# Shaping a minibinder against an ArsR/SmtB regulator

The target, an ArsR/SmtB family metalloregulator transcription factor: MQLAPTDVFKSLADDTRLRITLLIASADELCVCELTESLQTSQPKISRHLSLLRSTGLLLDRRQGQWVYYRLHPQLPVWVLNILQQTLAANQQWLADDLQRLQAMPRGPLNQPVCN

The starting 93-residue minibinder: DDDDDDSGSSSRRRRRRRRQARRDFRIKIAFLTRQVRNRVNKAINVYERKKEEGKLTAEKAREIFRYIRDRIREFREEVRSAEREFRKAMREA

Structure prediction before any mutation:
């Protein structure tokens, strides 16, 4: 997979999209309701951002029953993986509240969130 | 001037591209391995928690192991894809 650097940075040049991407990088896989709870943002807004991140090629989705989960695309170029990892490692405080809300969510049988 | 050492310059660029391809391959494999390990470990933790709580049915156990099998199958295909990209990069270097 080849990604134009401009497309990558344009997709990540939004506070919500960058937080979504880093939360997924940290947690390996998240669904829409985990992201809405973690970021305290409406589901329509989260879904729009996820659609753009998927179309850019940063995220890959998977269905499990009626749930849609997102992970970093397995074919991402290494330079993208390195940027995301370095950004996550250097900016833990920026995500601290988001991570805390995510970690506090109740979980179901396959570690899926219990969402309202 | 670049005219006198064109083949030497070409050889150095090829070696640099091959080193980068090897580094990229190792980083990709580490990334894919971390992803599958964490997804499988989470499923194993669910299995063990249900078992300890006395809530593990045969159906639930099969569902968890099917999930793990599918994640490992996906991982194998992702590694094969990364190997193909690596071999292509080495040929084209």
């Amino acid at each position: 997979m080849q990604l134009a650097p401009t497309d990558v940075f344009k997709s990540l040049a939004d506070d919500t999209r960058l937080r979504i991407t880093l939360l997924i990088a940290s947690a390996d896989e998240l669904c829409v309701c985990e992201l809405t709870e973690s970021l305290q943002t409406s589901q329509p807004k989260i879904s729009r951002h996820l659609s753009l991140l998927r179309s850019t090629g940063l995220l890959l989705d998977r269905r499990q029953g009626q749930w849609v989960y997102y992970r970093l695309h397995p074919q991402l170029p290494v330079w993208v993986l390195n940027i995301l990892q370095q950004t996550l490692a250097a900016n833990q405080q920026w995500l601290a509240d988001d991570l805390q809300r995510l970690q506090a969510m109740p979980r179901g049988p396959l570690n899926q969130p219990v969402c309202n | 001037d670049d005219d006198d050492d064109d083949s030497g310059s070409s050889s150095r660029r090829r070696r640099r591209r091959r080193r980068q391809a090897r580094r990229d391959f190792r980083i990709k494999i580490a990334f894919l391995t971390r992803q599958v390990r964490n997804r499988v470990n989470k499923a194993i933790n669910v299995y063990e928690r249900k078992k300890e709580e006395g809530k593990l049915t045969a159906e639930k156990a099969r569902e968890i192991f099917r999930y793990i099998r599918d994640r490992i199958r996906e991982f194998r295909e992702e590694v094969r894809s990364a190997e193909r990209e690596f071999r292509k990069a080495m040929r084209e270097a």

The site on the target includes a helical patch around Val78 and Leu81, the neighboring Pro74 loop, a charged cluster of Asp28, Glu29, Arg62 and Arg71, and a loop from Arg107 to Asn111. Two binder helices face it. All structures and binding effects here are computed predictions, not measurements. Each design makes changes to the running best binder, initially the starting sequence, and is compared with it.

## The helical patch and its surroundings

Problem: Binder Phe31 packs against target Leu72, Pro74 and Leu81, while binder Glu74 grazes target Arg71. What does F31L+E74Q do?

Solution: The modelled interface deteriorates sharply, and no reliable pose emerges. Leucine may fill the patch less well than a ring, but either change could be responsible.

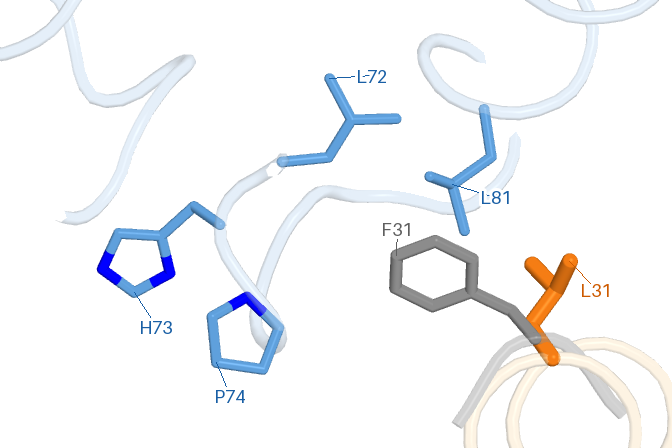
F31L, overlaid on the earlier pose near target Leu72, Pro74 and Leu81, with the old side chain gray, the new orange and target residues blue. In every panel, a dashed line is a polar contact in that particular model; the text follows the consensus of the predictions, so the two can differ.

Problem: Binder Lys28 hydrogen-bonds to the backbone of target Pro74 and Leu76 and rests on Val78. How does K28E fare?

Solution: This change alone is predicted to diminish binding greatly, leaving the pose uncertain. Glutamate cannot donate hydrogen bonds to backbone carbonyls, which likely explains the loss.

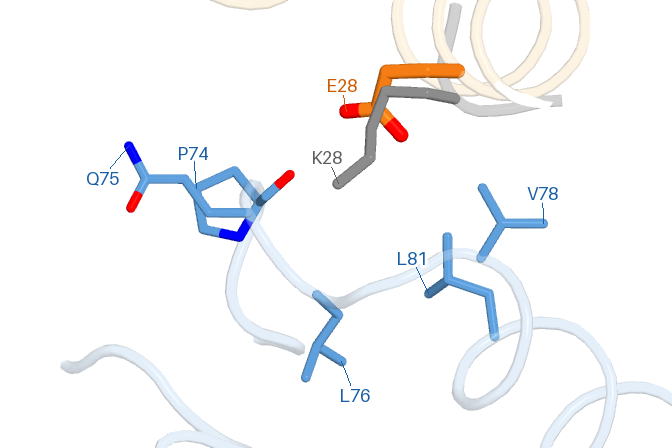
K28E, overlaid on the earlier pose near target Pro74, Leu76 and Val78.

Problem: Besides Phe31 on its patch, the binder has Val46 against target Leu110 and Asn111, and Ser81 brushing target Gln75. What follows from F31Y+V46A+S81D?

Solution: The modelled interface improves, making this the running best. Tyr31 keeps target Leu81, Ala46 keeps target Leu110, and Asp81 hydrogen-bonds to target Gln75. That bond may help, though the credit cannot be divided.

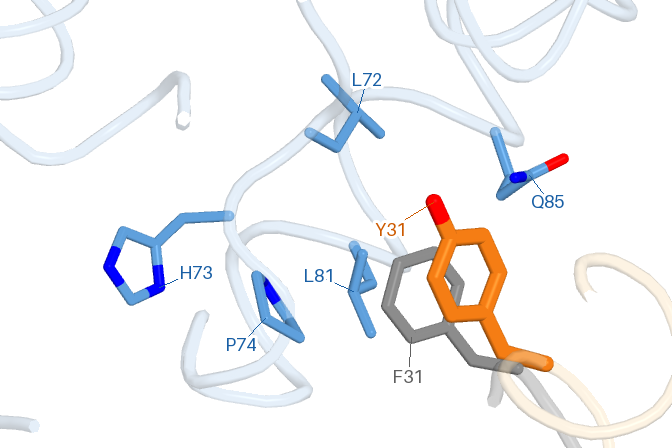
F31Y beside target Leu72, Pro74 and Leu81.

Problem: Binder Lys50 lies against target Pro109, and binder Glu74 skims target Arg62. What about K50L+E74W?

Solution: The pair is computed to be highly unfavorable, with no dependable pose. A bulky tryptophan may suit the charged cluster poorly, though the leucine could also matter.

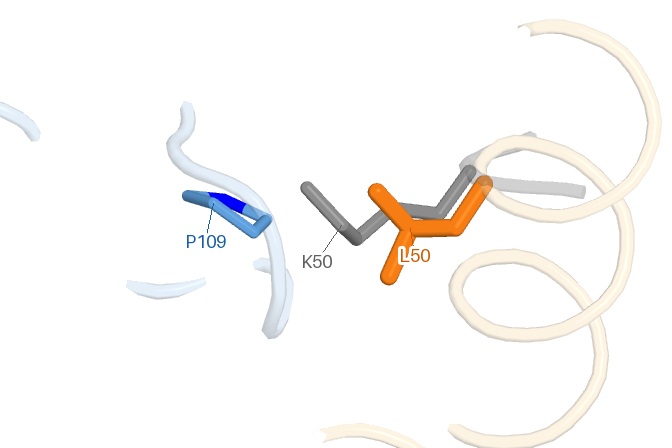
K50L, overlaid on the earlier pose near target Pro109.

## Around the charged cluster

Problem: Binder Arg39 forms a salt bridge with target Glu29, close to target Arg62 and Arg71. Binder Tyr67 touches target Gln64, and binder Glu78 pairs with target Arg71 and contacts Pro74. What does R39E+Y67H+E78K do?

Solution: It is expected to be a far weaker binder, and its placement is unresolved. Both charge reversals plausibly turn attraction into repulsion.

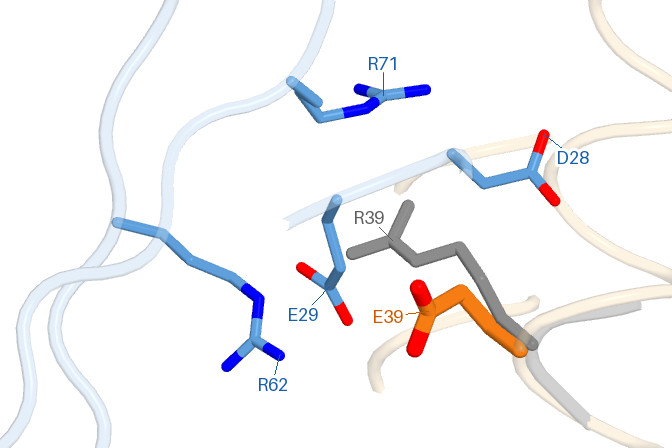
R39E, overlaid on the earlier pose near target Asp28, Glu29, Arg62 and Arg71.

Problem: Binder Arg23 has no steady contact, and binder Arg71 packs against the like-charged target Arg62. How does R23Y+R71E fare?

Solution: The modelled interface deteriorates. Tyr23 grazes target Val78 and Asn82, and Glu71 bridges to target Arg62, but binder Lys42 loses its bond to the backbone of target Ala27. The new charge pairing may come at the expense of fit elsewhere.

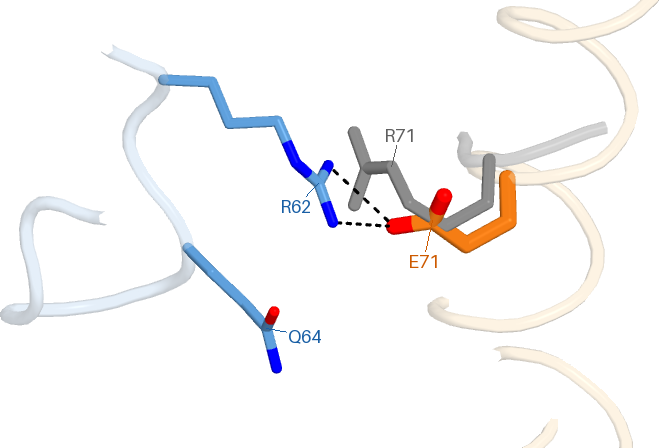
R71E beside target Arg62 and Gln64.

Problem: Binder Glu78 pairs with target Arg71 and rests on Pro74. What happens with E78D?

Solution: The change is predicted to boost binding and joins the running best. Asp78 keeps both contacts, and binder Glu74 now also forms a salt bridge with target Arg71. The shorter acid probably leaves room for both to share that arginine.

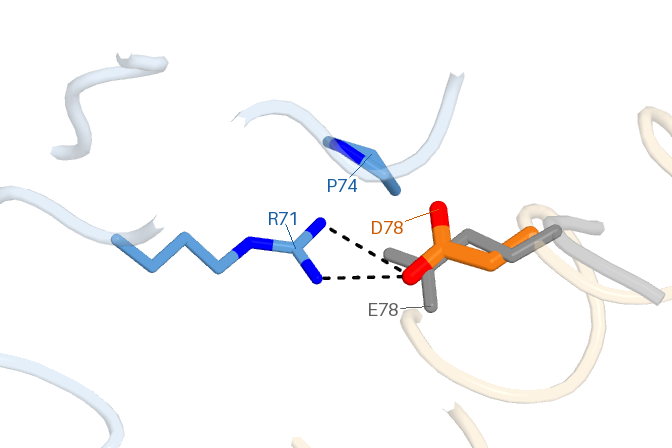
E78D beside target Arg71 and Pro74.

Problem: Binder Leu32 packs against target Pro74, and binder Glu63 against target Leu110. What comes of L32I+E63Y?

Solution: The design is expected to be a weaker binder. Tyr63 retains target Leu110, but Ile32 only grazes target Pro74. Binder Lys28 shifts its bond from target Pro74 to Gln75, and binder Asp81 loses its bond to that glutamine, suggesting a disturbed fit along this loop.

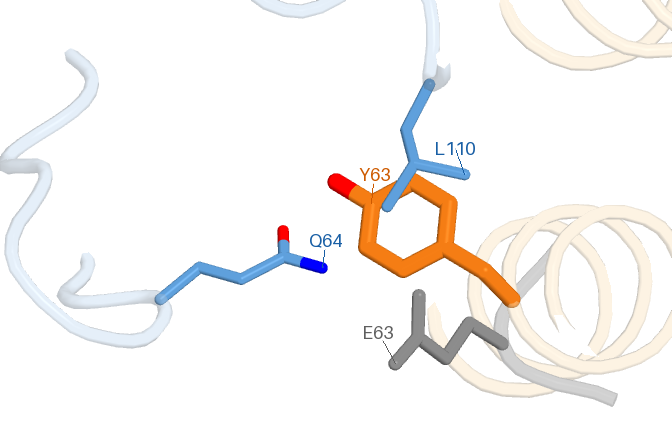
E63Y beside target Gln64 and Leu110.

Problem: Binder Arg39 touches target Asp28 and bridges to Glu29, near target Arg62 and Arg71; binder Glu85 brushes target Met1. What does R39M+E85A do?

Solution: The pair is computed to be favorable and is carried forward. Met39 packs against target Asp28 and Glu29, while Ala85 has no steady contact. Removing a positive charge beside the target's arginines may outweigh the lost salt bridge, although neither change is tested alone.

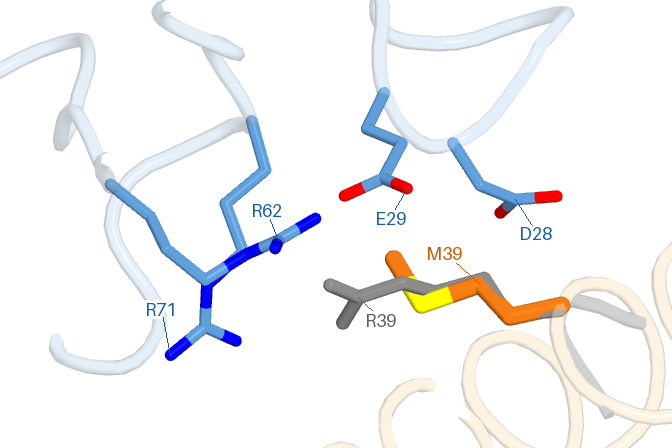
R39M amid target Asp28, Glu29, Arg62 and Arg71.

Problem: Binder Gln35 rests on target Asp28 and hydrogen-bonds to target Arg71; binder Asn45 has no lasting partner. How does Q35E+N45D fare?

Solution: Predicted binding diminishes steeply, and no convincing pose remains. An acid pressed against target Asp28 is a plausible cause.

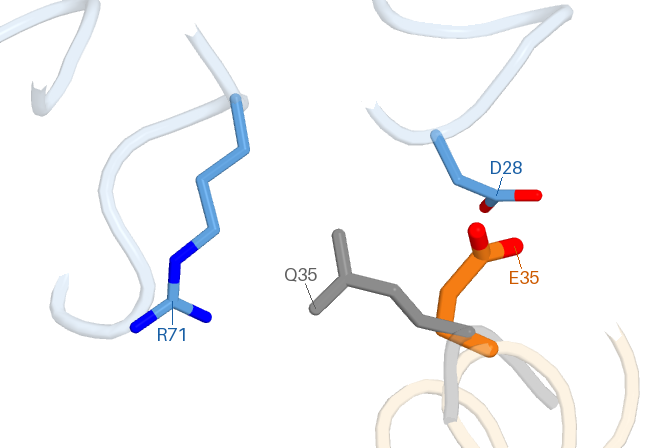
Q35E, overlaid on the earlier pose near target Asp28 and Arg71.

## Between the Pro109 and Pro74 loops

Problem: Binder Ile64 packs against target Leu110, and binder Tyr67 now hydrogen-bonds to target Glu29. What follows from I64Y+Y67Q?

Solution: The modelled interface deteriorates. Tyr64 adds a bond to the backbone of target Pro109, and Gln67 bonds to target Gln64 instead of Glu29. Binder Asn38 loses its bond to target Asp28, so the rearrangement may cost more than it gains.

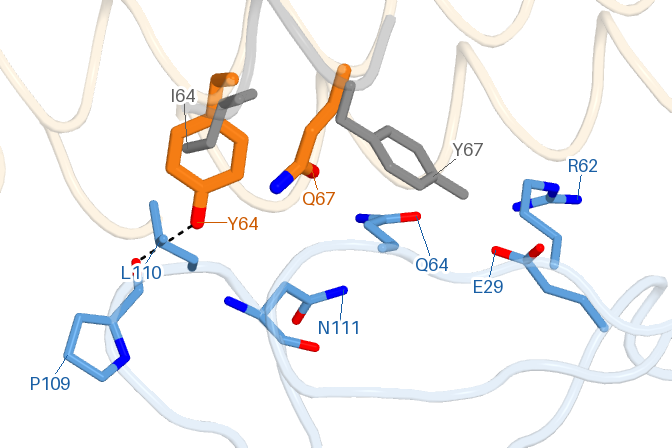
I64Y+Y67Q near target Glu29, Gln64, Pro109 and Leu110.

Problem: Binder Lys50 touches target Pro109, and binder Asp78 engages target Arg71 and Pro74. What about K50Y+D78W?

Solution: The combination is computed to be unfavorable. Tyr50 bonds to the backbone of target Gly108 and Pro109, and Trp78 spreads over target Leu60, His73, Pro74 and Gln75. The added contact apparently cannot replace the aspartate's salt bridge.

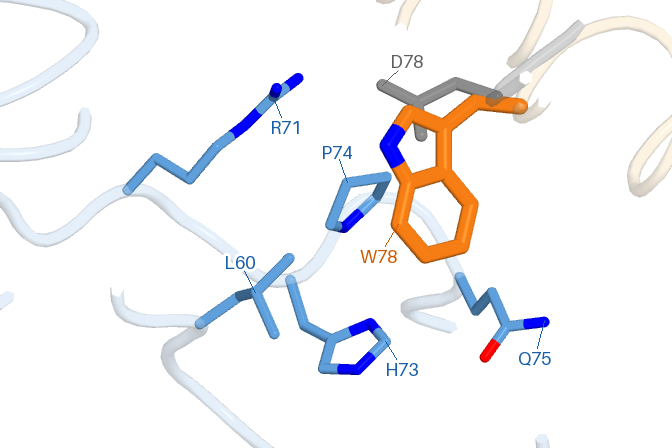
D78W near target Leu60, Arg71, His73, Pro74 and Gln75.

Problem: Binder Lys28 bonds to the target's Pro74 loop, binder Met39 covers target Asp28 and Glu29, and binder Glu74 pairs with target Arg71. What does K28T+M39Q+E74I do?

Solution: It is expected to be a much weaker binder. Thr28 and Gln39 make only glancing contact, Ile74 rests on target Arg62, and binder Asn38, Lys42 and Tyr67 lose their hydrogen bonds. Several anchors seem to loosen together.

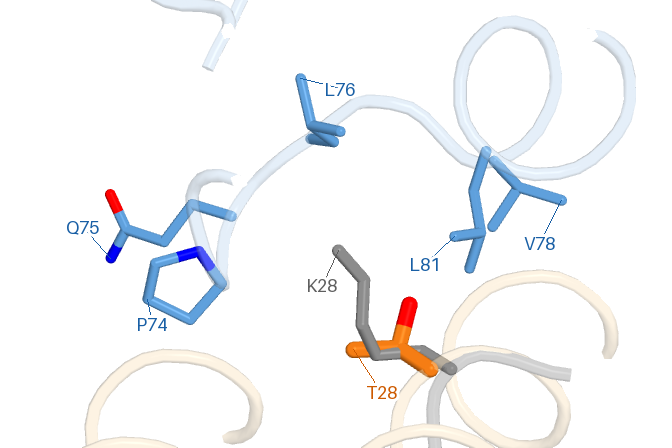
K28T near target Pro74, Leu76, Val78 and Leu81.

Problem: Binder Asn38 bonds to target Asp28, binder Ile64 touches target Leu110, and binder Glu74 bridges to target Arg71. How does N38T+I64V+E74Q fare?

Solution: These changes are predicted to diminish binding. Val64 contacts target Pro109 as well as Leu110, but Thr38 and Gln74 merely pack against their partners. The lost hydrogen bond and salt bridge are the likely cost.

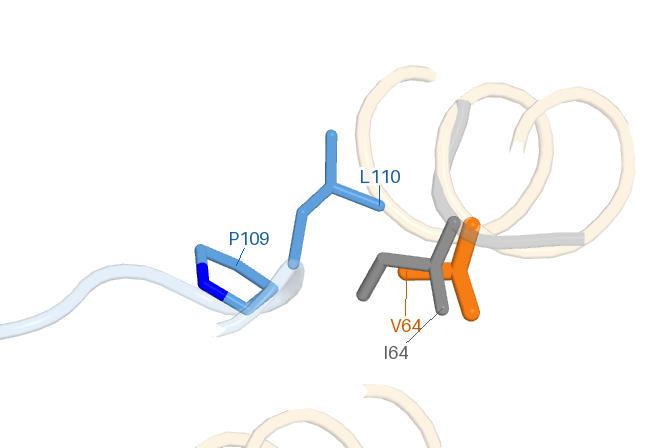
I64V beside target Pro109 and Leu110.

Problem: Binder Arg71 lies against target Arg62. What happens with R71K?

Solution: The modelled interface deteriorates. Lys71 gains a salt bridge with target Glu29 and stays near Arg62 without packing on it. Glutamate here also lacks that packing, so arginine's flat end may matter, though the contacts do not settle this.

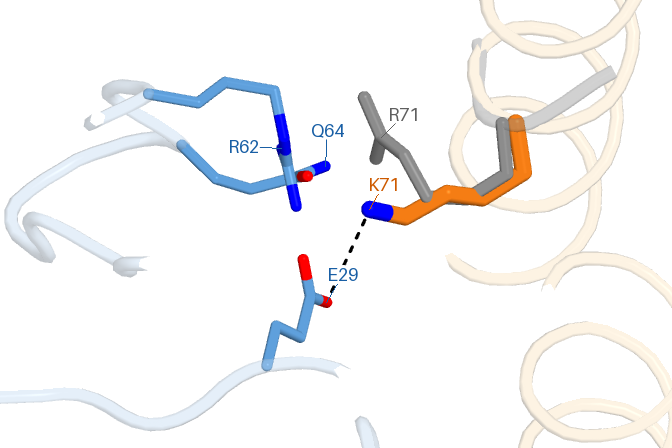
R71K near target Glu29, Arg62 and Gln64.

Problem: Binder Lys60 rests on target Pro109. What does K60Y do?

Solution: Predicted binding is essentially unchanged, and the running best keeps its lysine. Tyr60 only brushes target Pro109, Leu110 and Asn111, suggesting a tolerant edge position.

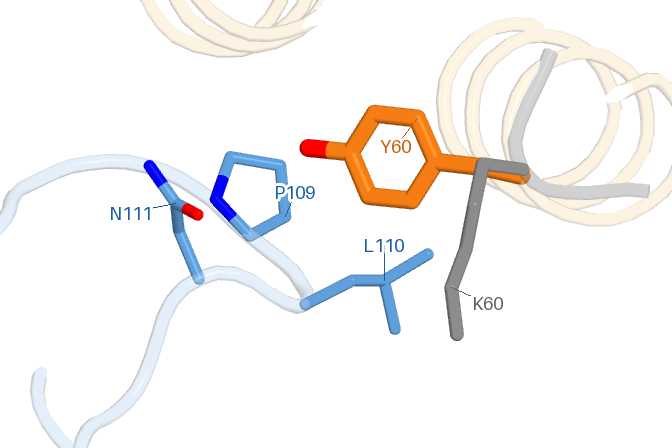
K60Y near target Pro109, Leu110 and Asn111.

Problem: Binder Arg49 grazes target Arg107, Gly108 and Asn111, while binder Asp78 pairs with target Arg71. What comes of R49H+D78K?

Solution: The pair is computed to be strongly unfavorable and yields no trustworthy pose. As in the earlier design with Lys78, repulsion from target Arg71 is a likely contributor.

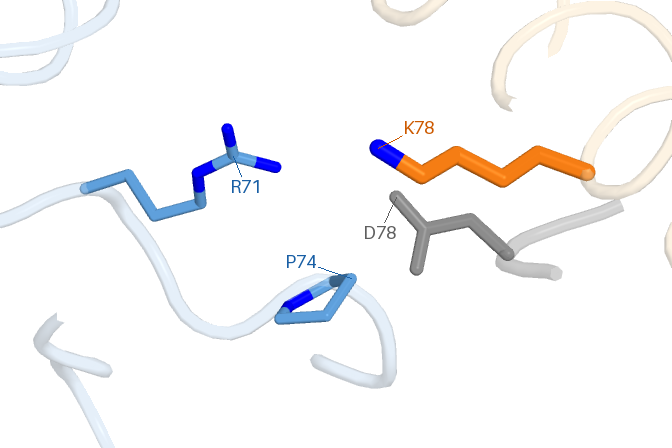
D78K, overlaid on the earlier pose near target Arg71 and Pro74.

Problem: Binder Leu32 now only skims target Pro74, and binder Glu74 bridges to target Arg71. How does L32R+E74Q fare?

Solution: The modelled interface deteriorates severely. Arg32 packs on target Pro74 but brings positive charge near target Arg71, just as Gln74 gives up the salt bridge. Binder Lys28, Gln35 and Asn38 each lose hydrogen bonding, perhaps because repulsion shifts the first helix.

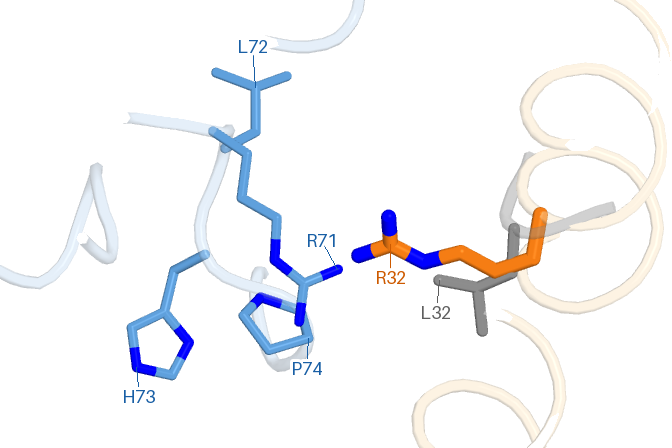
L32R near target Arg71 and Pro74.

## The whole interface

The best design overall carries F31Y+R39M+V46A+E78D+S81D+E85A. Its modelled interface is confident, and it is expected to be a much stronger binder than the start.

Its sequence: DDDDDDSGSSSRRRRRRRRQARRDFRIKIAYLTRQVRNMVNKAINAYERKKEEGKLTAEKAREIFRYIRDRIREFREDVRDAERAFRKAMREA

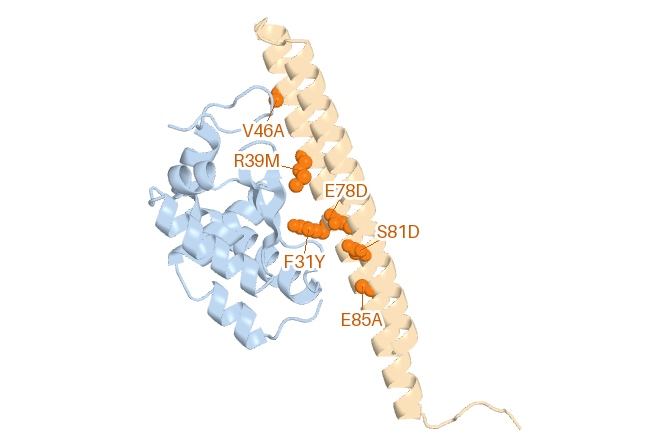
The final complex, with the target pale blue, the binder pale orange and side chains that differ from the start as orange spheres.

On the binder's first helix, the predictions favor Lys28 bonding to the backbone of the target's Pro74 loop, with Asp24, Ile27 and an aromatic residue at 31 covering target Val78 and Leu81. Around target Ala27 to Glu29, they favor neutral hydrogen bonders at 35 and 38, methionine at 39 and Lys42.

On the second helix, they favor Glu74 and the shorter Asp78 sharing target Arg71, Asp81 bonding to target Gln75, Tyr67 reaching target Glu29, binder Arg71 against target Arg62, and Ile64 on target Leu110.

They disfavor an acid at binder position 28 and, on evidence from combined changes, acids at 35 or 39, positive charge at 32 or 78, and losing the acid at 74. Extra salt bridges or bulkier rings do not reliably improve predicted binding when existing contacts give way.